Researcher: The target is a phosphopantetheine-binding protein from Mycolicibacterium: MRGSEPPRLGSWALAAEPTVAQPVSEPDSSGDAYCPPATLIEQIVASIYAEVLGVDRVGVEESFFDSGGDSISAMRAIAAINAALDVELTVLTLFESPSVRSLAQQLENTPAQ

The starting antibody Fv has a heavy chain (HC) and light chain (LC), each numbered sequentially: VH: EVKLQQSGAELVKPGASVKLSCTASGFPDNNYFIHWVKQRPGQGLEWIGRILVRFGSTKYDPKFQGKATITVDMYSNIAYLRLTSLTSEDTAVYYCGRVGSDGYIDLWGAGTTVTVSS VL: DIELTQSPSSVPVTLGESVSISCRSSTSLLYNDGYNRLYWFLQRPGQSPQLLIYYATNRFSGVSDRFSGSGSGTDFTLRISRVEAGDFGVYYCLQMLDLPLTFGSGTKLEIK

The two are predicted to dock like this:
């Protein structure tokens, strides 16, 4: 199914420089239904999650915390999202909406400025 | 159906400023990037920067920091490139290009020629 | 900055001939998702660039199968089979891995 999944966008789209070394990544251990990003905002958030968590990819319905995230990596993810999108999310937003899809929905439902 | 329409040619004097526009039409939303690219006469392509239209977030080549400012009116889907303190080095064609969810520039405007002449 | 070196700078070709254009990157363009962030464009005289190849090897929609991209990492090639009159112009490679985005210097394809 790799041909149907858009690749991650790369650092030019993320705009934020990672501030710490990535943790050692492991192969996709979920082995379950992977749901790829469907929107650009989902792609950006998923790319940031994968970078921060040190994994190859993150499905949009997987919780950040079930994918190995903790409060430190959550702060890094929020900082990267804020820098990439020029928004001002708090880490509480990620705790309340921990999956790529749920966080992206919050961002897409925010009135445009 | 989808297209990028760029503003018309500009003839300007050194030291002036100019604001170029790139109007996106036929797109379903404002979740895309607009990239700006410079091409001096007889020269290659040079990336200036890009903006994420939904949120207005920008990135620039350091060479254009202070020279170029990219903005957007996301409600009208118009991206702008403002160039300041114009010199003969700014004489070029300026292109806009779109990047959507596929992650590559799949659509280009026709370009806007800026001529800086005393 | 990632430098892209294109060669040759120009090449005269006879219609029906095949030609290869090289793009070399100062650093690997292979991202951790397995895709090379290398793209090929054609700019015909007086026109804006048009996309030919994305991710080093994938033809963009509507692009003739006479165009093929190959390579990975730092060395990339665009091959044009059975050159037609509409193929002349300047070919550029672009990297979209790291800021700032950079183009190669271009390869001008001239019809003999």
């Amino acid at each position: 199914m790799r041909g149907s999944e858009p690749p991650r966008l790369g650092s030019w789209a993320l705009a934020a420089e990672p501030t710490v070394a990535q943790p050692v990544s492991e192969p996709d251990s979920s082995g379950d239904a992977y749901c790829p990003p469907a929107t650009l905002i989902e792609q950006i958030v998923a790319s940031i999650y994968a970078e921060v968590l040190g994994v190859d990819r993150v499905g949009v319905e997987e919780s950040f915390f079930d994918s190995g995230g903790d409060s430190i990596s959550a702060m890094r993810a929020i900082a990267a999202i804020n820098a990439a999108l020029d928004v001002e999310l708090t880490v509480l937003t990620l705790f309340e909406s921990p999956s790529v899809r749920s966080l992206a929905q919050q961002l897409e439902n925010t009135p445009a400025q | 159906e989808v297209k990028l329409q760029q503003s018309g040619a500009e003839l300007v004097k050194p030291g002036a400023s100019v604001k170029l526009s790139c109007t996106a039409s036929g797109f379903p939303d404002n979740n895309y990037f607009i990239h700006w690219v410079k091409q001096r006469p007889g020269q290659g392509l040079e990336w200036i920067g890009r903006i994420l239209v939904r949120f207005g977030s920008t990135k620039y080549d350091p060479k254009f920091q202070g020279k170029a400012t990219i903005t957007v009116d996301m409600y009208s889907n118009i991206a702008y490139l403002r160039l300041t303190s114009l010199t003969s080095e700014d004489t070029a064609v300026y292109y806009c290009g779109r990047v959507g969810s596929d992650g590559y520039i799949d659509l280009w405007g026709a370009g806007t020629t800026v001529t800086v002449s005393s | 900055d990632i430098e892209l070196t294109q060669s040759p700078s120009s090449v005269p070709v006879t219609l029906g001939e095949s030609v290869s254009i090289s793009c070399r990157s100062s650093t690997s363009l292979l991202y951790n998702d397995g895709y090379n962030r290398l793209y090929w464009f054609l700019q015909r005289p007086g026109q804006s660039p048009q996309l030919l190849i994305y991710y080093a090897t994938n033809r963009f929609s509507g692009v003739s199968d006479r165009f093929s991209g190959s390579g990975s990492g730092t060395d990339f090639t665009l091959r044009i089979s059975r050159v037609e009159a509409g193929d002349f112009g300047v070919y550029y490679c672009l990297q979209m891995l790291d800021l700032p985005l950079t183009f190669g210097s271009g390869t001008k394809l001239e019809i003999k």

Where is the site?

Modeller: Both chains surround target Trp12. HC also covers target Leu40, Leu85 and Leu107, while LC meets target Arg8 and Ser11. Every structure and binding effect here comes from computation, not experiment.

Researcher: HC Asn30 grazes target Ala112, HC Ser101 contacts target Leu40 and Gln43, and LC Arg37 hydrogen-bonds to target Arg8's backbone. Does HC N30L/S101D with LC R37L compromise recognition?

Modeller: No, predicted recognition improves, making this the baseline. HC Asp101 meets target Thr39 and hydrogen-bonds to Leu40's backbone, LC Leu37 rests against target Arg8, and HC Leu30 stays peripheral. Aspartate may suit the exposed amides at this helix start, but no mutation is isolated.

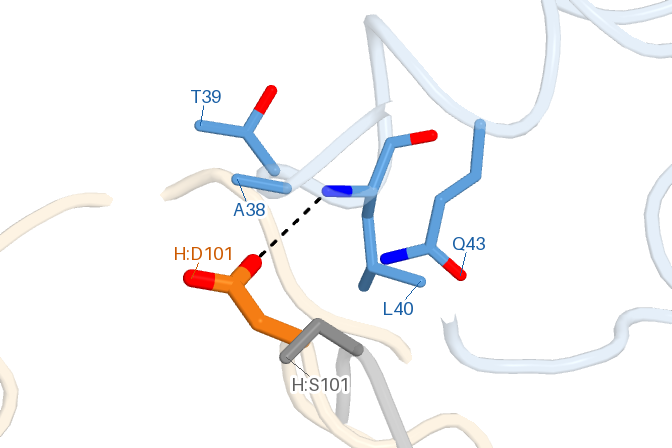
HC S101D near target Thr39, Leu40 and Gln43, with the old side chain gray, the new orange and the target blue. These views use one predicted model apiece and draw its polar contacts as dashes; the text follows the consensus of the predictions, so the two can differ.

Researcher: HC Lys59 touches target Ala15; LC Tyr55 and Asp98 hydrogen-bond to target Arg8 and Ser11, respectively. Which way does HC K59Y with LC Y55K/D98E shift affinity?

Modeller: Sharply downward, by prediction, so the baseline stays. No reliable pose emerges. A lysine near target Arg8 might be repelled, though any of the three could be responsible.

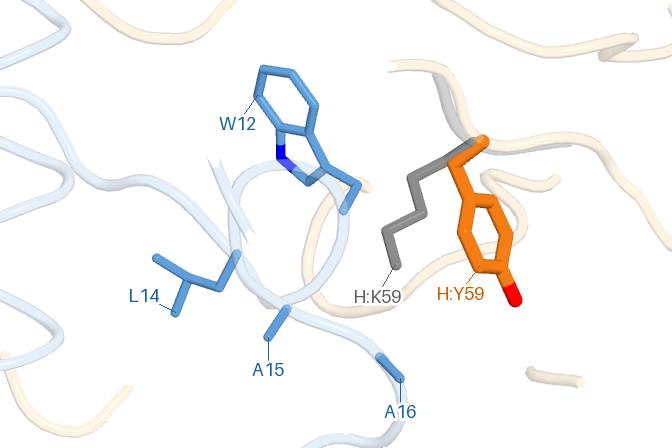
HC K59Y overlaid on the baseline pose, near target Trp12 and Ala15.

Researcher: HC Phe33 contacts target Trp12, Ala13, Leu40 and Ile44. Can I order HC F33Y without worrying about losing binding?

Modeller: Yes, binding is expected to improve, and it carries forward. Tyrosine keeps those contacts except Ile44. Its ring probably preserves the hydrophobic fit, but the contacts don't clearly explain the gain.

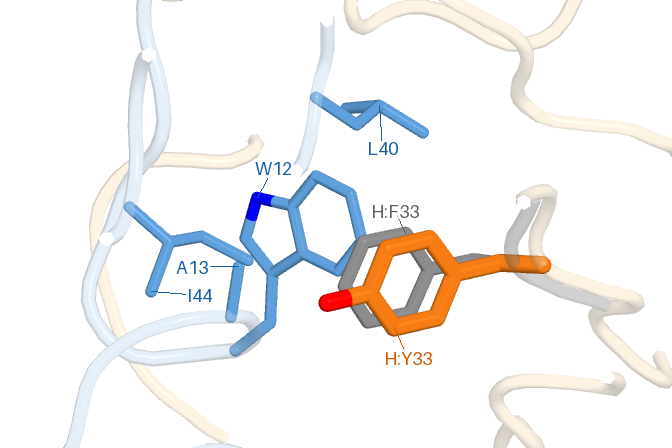
HC F33Y among target Trp12, Ala13, Leu40 and Ile44.

Researcher: HC Asp102 just brushes target Pro7. Might HC D102R bind more poorly?

Modeller: Yes, much poorer binding is expected, so it is dropped. Arginine finds no stable partner, the pose shifts, and HC Arg54 loses its hydrogen bond to target Thr110. The cost may therefore be indirect.

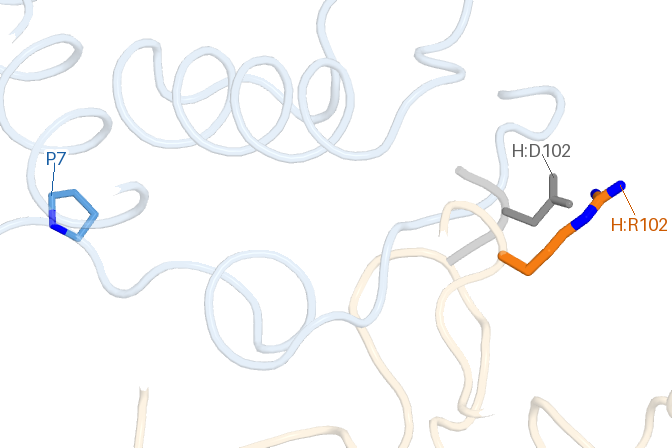
HC D102R near target Pro7.

Researcher: LC Leu99 lies against target Ser11 and Trp12, its backbone hydrogen-bonding to Ser11. How does LC L99F affect complex formation?

Modeller: It is predicted to be disfavoured, and the baseline stands. Phenylalanine loses Ser11 and only skims Trp12, suggesting that the ring settles poorly in these particular surroundings.

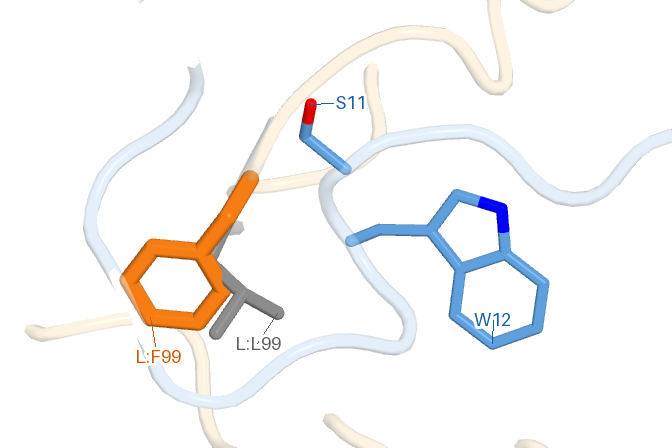
LC L99F beside target Ser11 and Trp12.

Researcher: HC Val99 and LC Leu99 both touch target Trp12, while LC Asn32 grazes target Thr19. Does HC V99T with LC N32S/L99F leave binding intact?

Modeller: Yes, and predicted binding improves, so all three are kept. HC Thr99 touches target Trp12, LC Ser32 brushes target Gln22, and LC Phe99 now retains leucine's contacts. The accompanying mutations apparently accommodate the ring, though which one matters is unresolved.

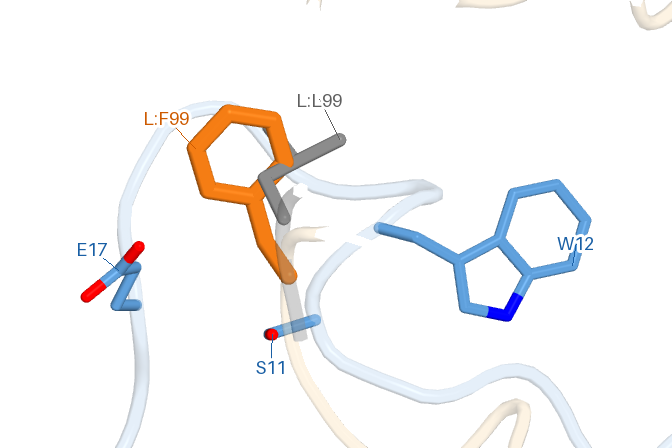
LC L99F with target Ser11, Trp12 and Glu17.

Researcher: HC Gly100 skims target Leu40, HC Asp102 now contacts target Arg2, and LC Thr57 has no lasting contact. Does HC G100A/D102R with LC T57S compromise recognition?

Modeller: Yes, modelled recognition suffers, and the baseline holds. HC Ala100 and LC Ser57 add no contacts. HC Arg102 sits near target Arg2, so charge repulsion may contribute.

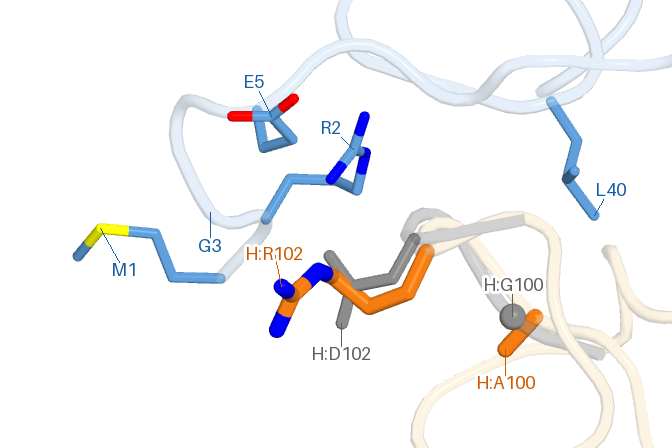
HC G100A/D102R near target Arg2, Glu5 and Leu40.

Researcher: From those same HC residues, plus LC Leu101 against target Trp12, which way does HC G100A/D102R with LC L101P shift affinity?

Modeller: Upward; predicted affinity rises, giving a new baseline. LC Pro101 keeps the Trp12 contact, HC Ala100 still skims target Leu40, and HC Arg102 only grazes target Pro7. HC Tyr33 gains a hydrogen bond to target Ala13's backbone. Comparison with the previous step suggests that proline helps, perhaps by shaping its loop, although LC T57S is also absent.

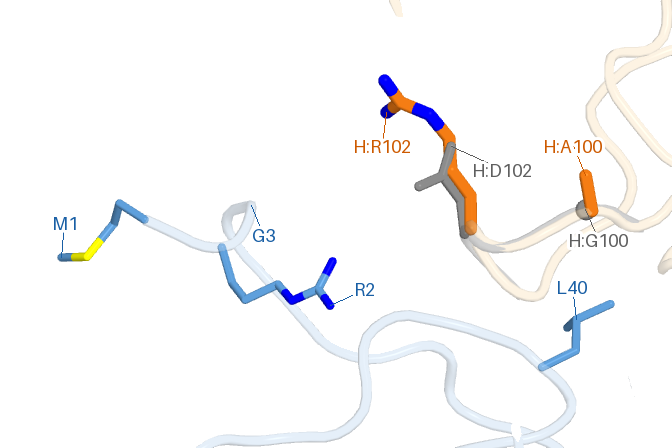
HC G100A/D102R near target Arg2 and Leu40.

Researcher: HC Lys59 now hydrogen-bonds to the target backbone at Ser11 and Leu14. It and LC Pro101 touch target Trp12, while LC Asp98 brushes target Ser11. Can I safely order HC K59Y with LC D98Y/P101D?

Modeller: No, expected binding drops steeply, so none is kept. The model finds no dependable pose. Losing lysine's hydrogen bonds or burying a charge beside Trp12 could each be costly.

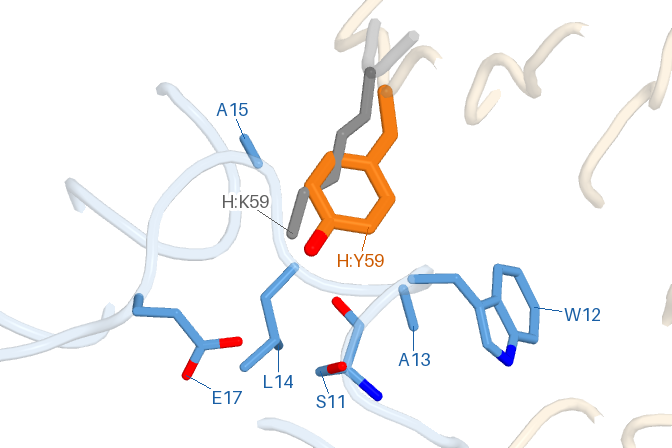
HC K59Y overlaid on the baseline pose, near target Ser11, Trp12 and Leu14.

Researcher: LC Phe99 rests against target Ser11 and Trp12. Might LC F99S bind more poorly?

Modeller: No, predicted binding is similar, and the baseline keeps phenylalanine. Serine retains the Trp12 contact and the backbone hydrogen bond to Ser11, so a large side chain seems dispensable here.

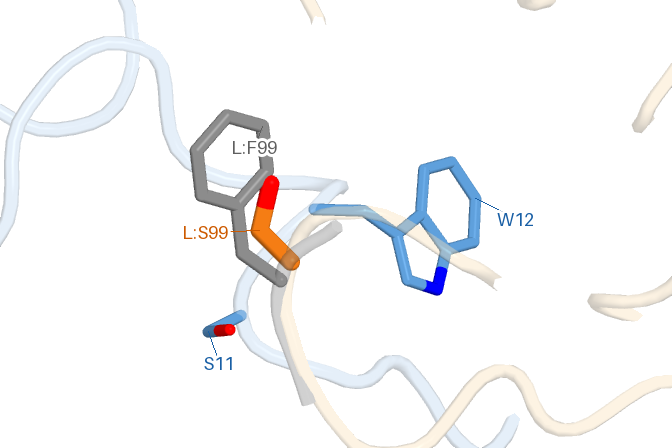
LC F99S beside target Ser11 and Trp12.

Researcher: HC Gly56 makes no consistent target contact. What does HC G56S do to complex formation?

Modeller: Formation is predicted to be favoured, and the mutation joins the baseline. Serine has no stable target partner either, but HC Phe55 gains contact with target Thr110, and HC Ser57 hydrogen-bonds to target Asp86. Replacing flexible glycine may steady the loop.

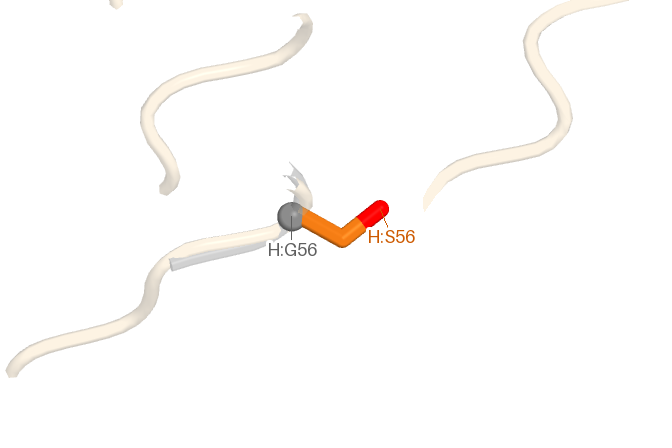
HC G56S, with no target residue close enough to draw.

Researcher: HC His35 touches target Trp12, HC Arg54 hydrogen-bonds to the target backbone at Glu108 and Thr110, and HC Ser57 engages target Asp86. Does HC H35Y/R54M/S57F leave binding intact?

Modeller: No, it severely impairs predicted binding and is discarded. Without a trustworthy pose, I can only suspect lost hydrogen bonds or crowding around Trp12.

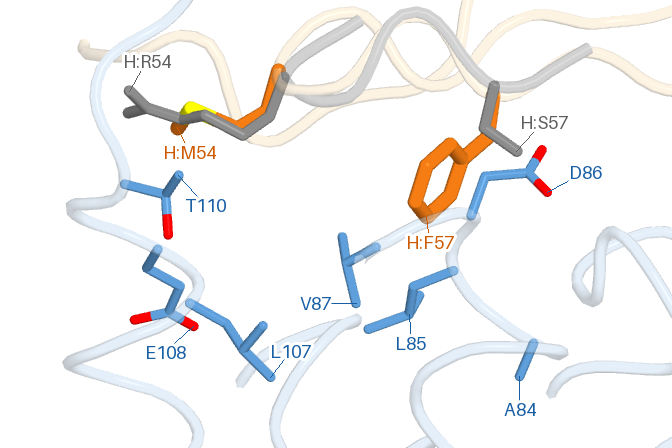
HC R54M/S57F overlaid on the baseline pose, near target Asp86, Glu108 and Thr110.

Researcher: HC Tyr33 contacts target Trp12, Ala13 and Leu40. Does HC Y33R compromise recognition?

Modeller: Yes, predicted recognition is badly compromised, so tyrosine stays. No convincing pose results. This hydrophobic patch accepts phenylalanine or tyrosine, and probably suits a ring better than a flexible, charged chain.

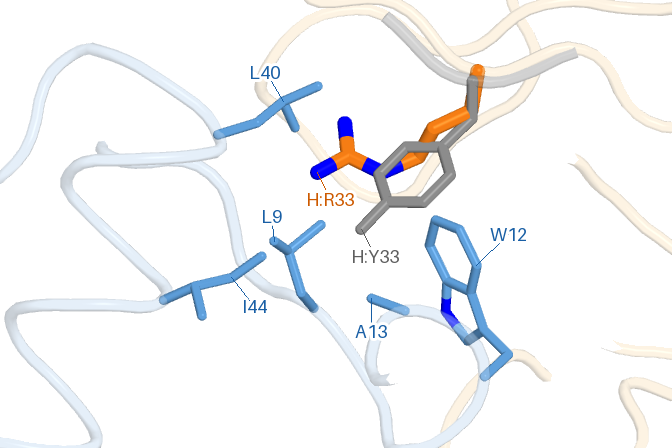
HC Y33R overlaid on the baseline pose, near target Trp12, Ala13 and Leu40.

Researcher: HC Arg54 holds target Glu108 and Thr110, LC Tyr35 meets target Arg8, and LC Phe99 meets target Ser11 and Trp12. Which way does HC R54S with LC Y35V/F99Y shift affinity?

Modeller: Downward; computed affinity falls greatly, and the baseline remains. Both LC replacements keep their contacts. HC Ser54 trades arginine's hydrogen bonds for a backbone one to target Ala112, and HC Asp101 loses target Thr39 and Leu40. These losses plausibly matter, but no single mutation can be blamed.

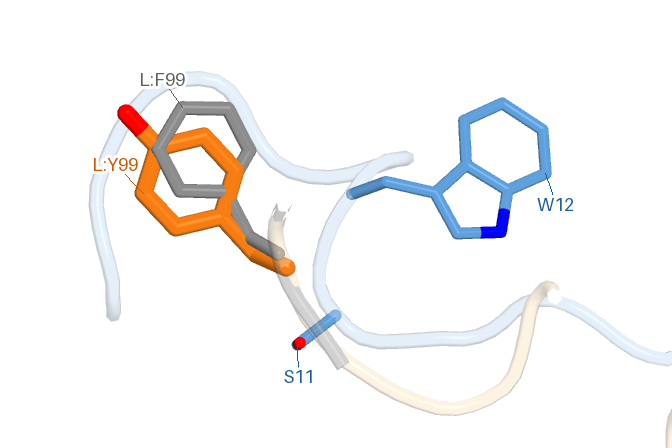
LC F99Y beside target Ser11 and Trp12.

Researcher: Which design comes out best?

Modeller: The one carrying HC N30L/F33Y/G56S/V99T/G100A/S101D/D102R and LC N32S/R37L/L99F/L101P. Its interface is confidently modelled, and it is predicted to bind far better than the start: VH: EVKLQQSGAELVKPGASVKLSCTASGFPDLNYYIHWVKQRPGQGLEWIGRILVRFSSTKYDPKFQGKATITVDMYSNIAYLRLTSLTSEDTAVYYCGRTADRGYIDLWGAGTTVTVSS VL: DIELTQSPSSVPVTLGESVSISCRSSTSLLYSDGYNLLYWFLQRPGQSPQLLIYYATNRFSGVSDRFSGSGSGTDFTLRISRVEAGDFGVYYCLQMLDFPPTFGSGTKLEIK

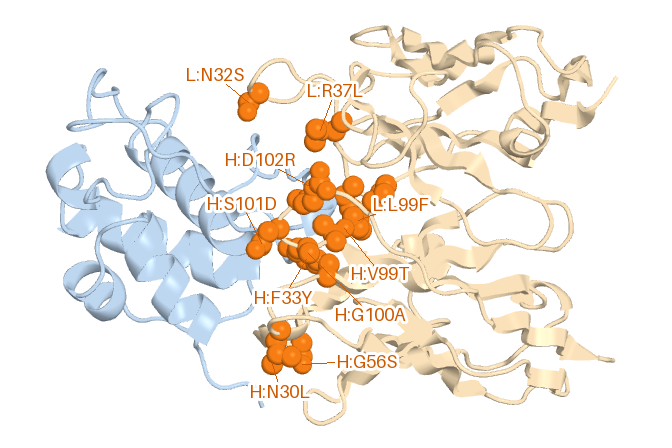
The final complex, with the target pale blue, the binder pale orange and mutated side chains as orange spheres.

Researcher: What does this target want from a binder?

Modeller: The predictions favour enclosing target Trp12 with an aromatic at HC 33, preferably tyrosine, alongside HC His35, HC Thr99 and LC Pro101. The favoured design also hydrogen-bonds to the target backbone through charged HC Arg50, Arg54, Lys59 and Asp101. HC Phe55 covers the hydrophobic patch around target Leu85, with serine preferred over glycine at HC 56, and LC Asp33 forms a salt bridge with target Arg8.

They argue against arginine at HC 33 and, less specifically, against the combinations replacing HC Arg54 or Lys59. HC Arg102 and LC Phe99 are unfavourable when introduced alone, so they need judging together with their accompanying mutations.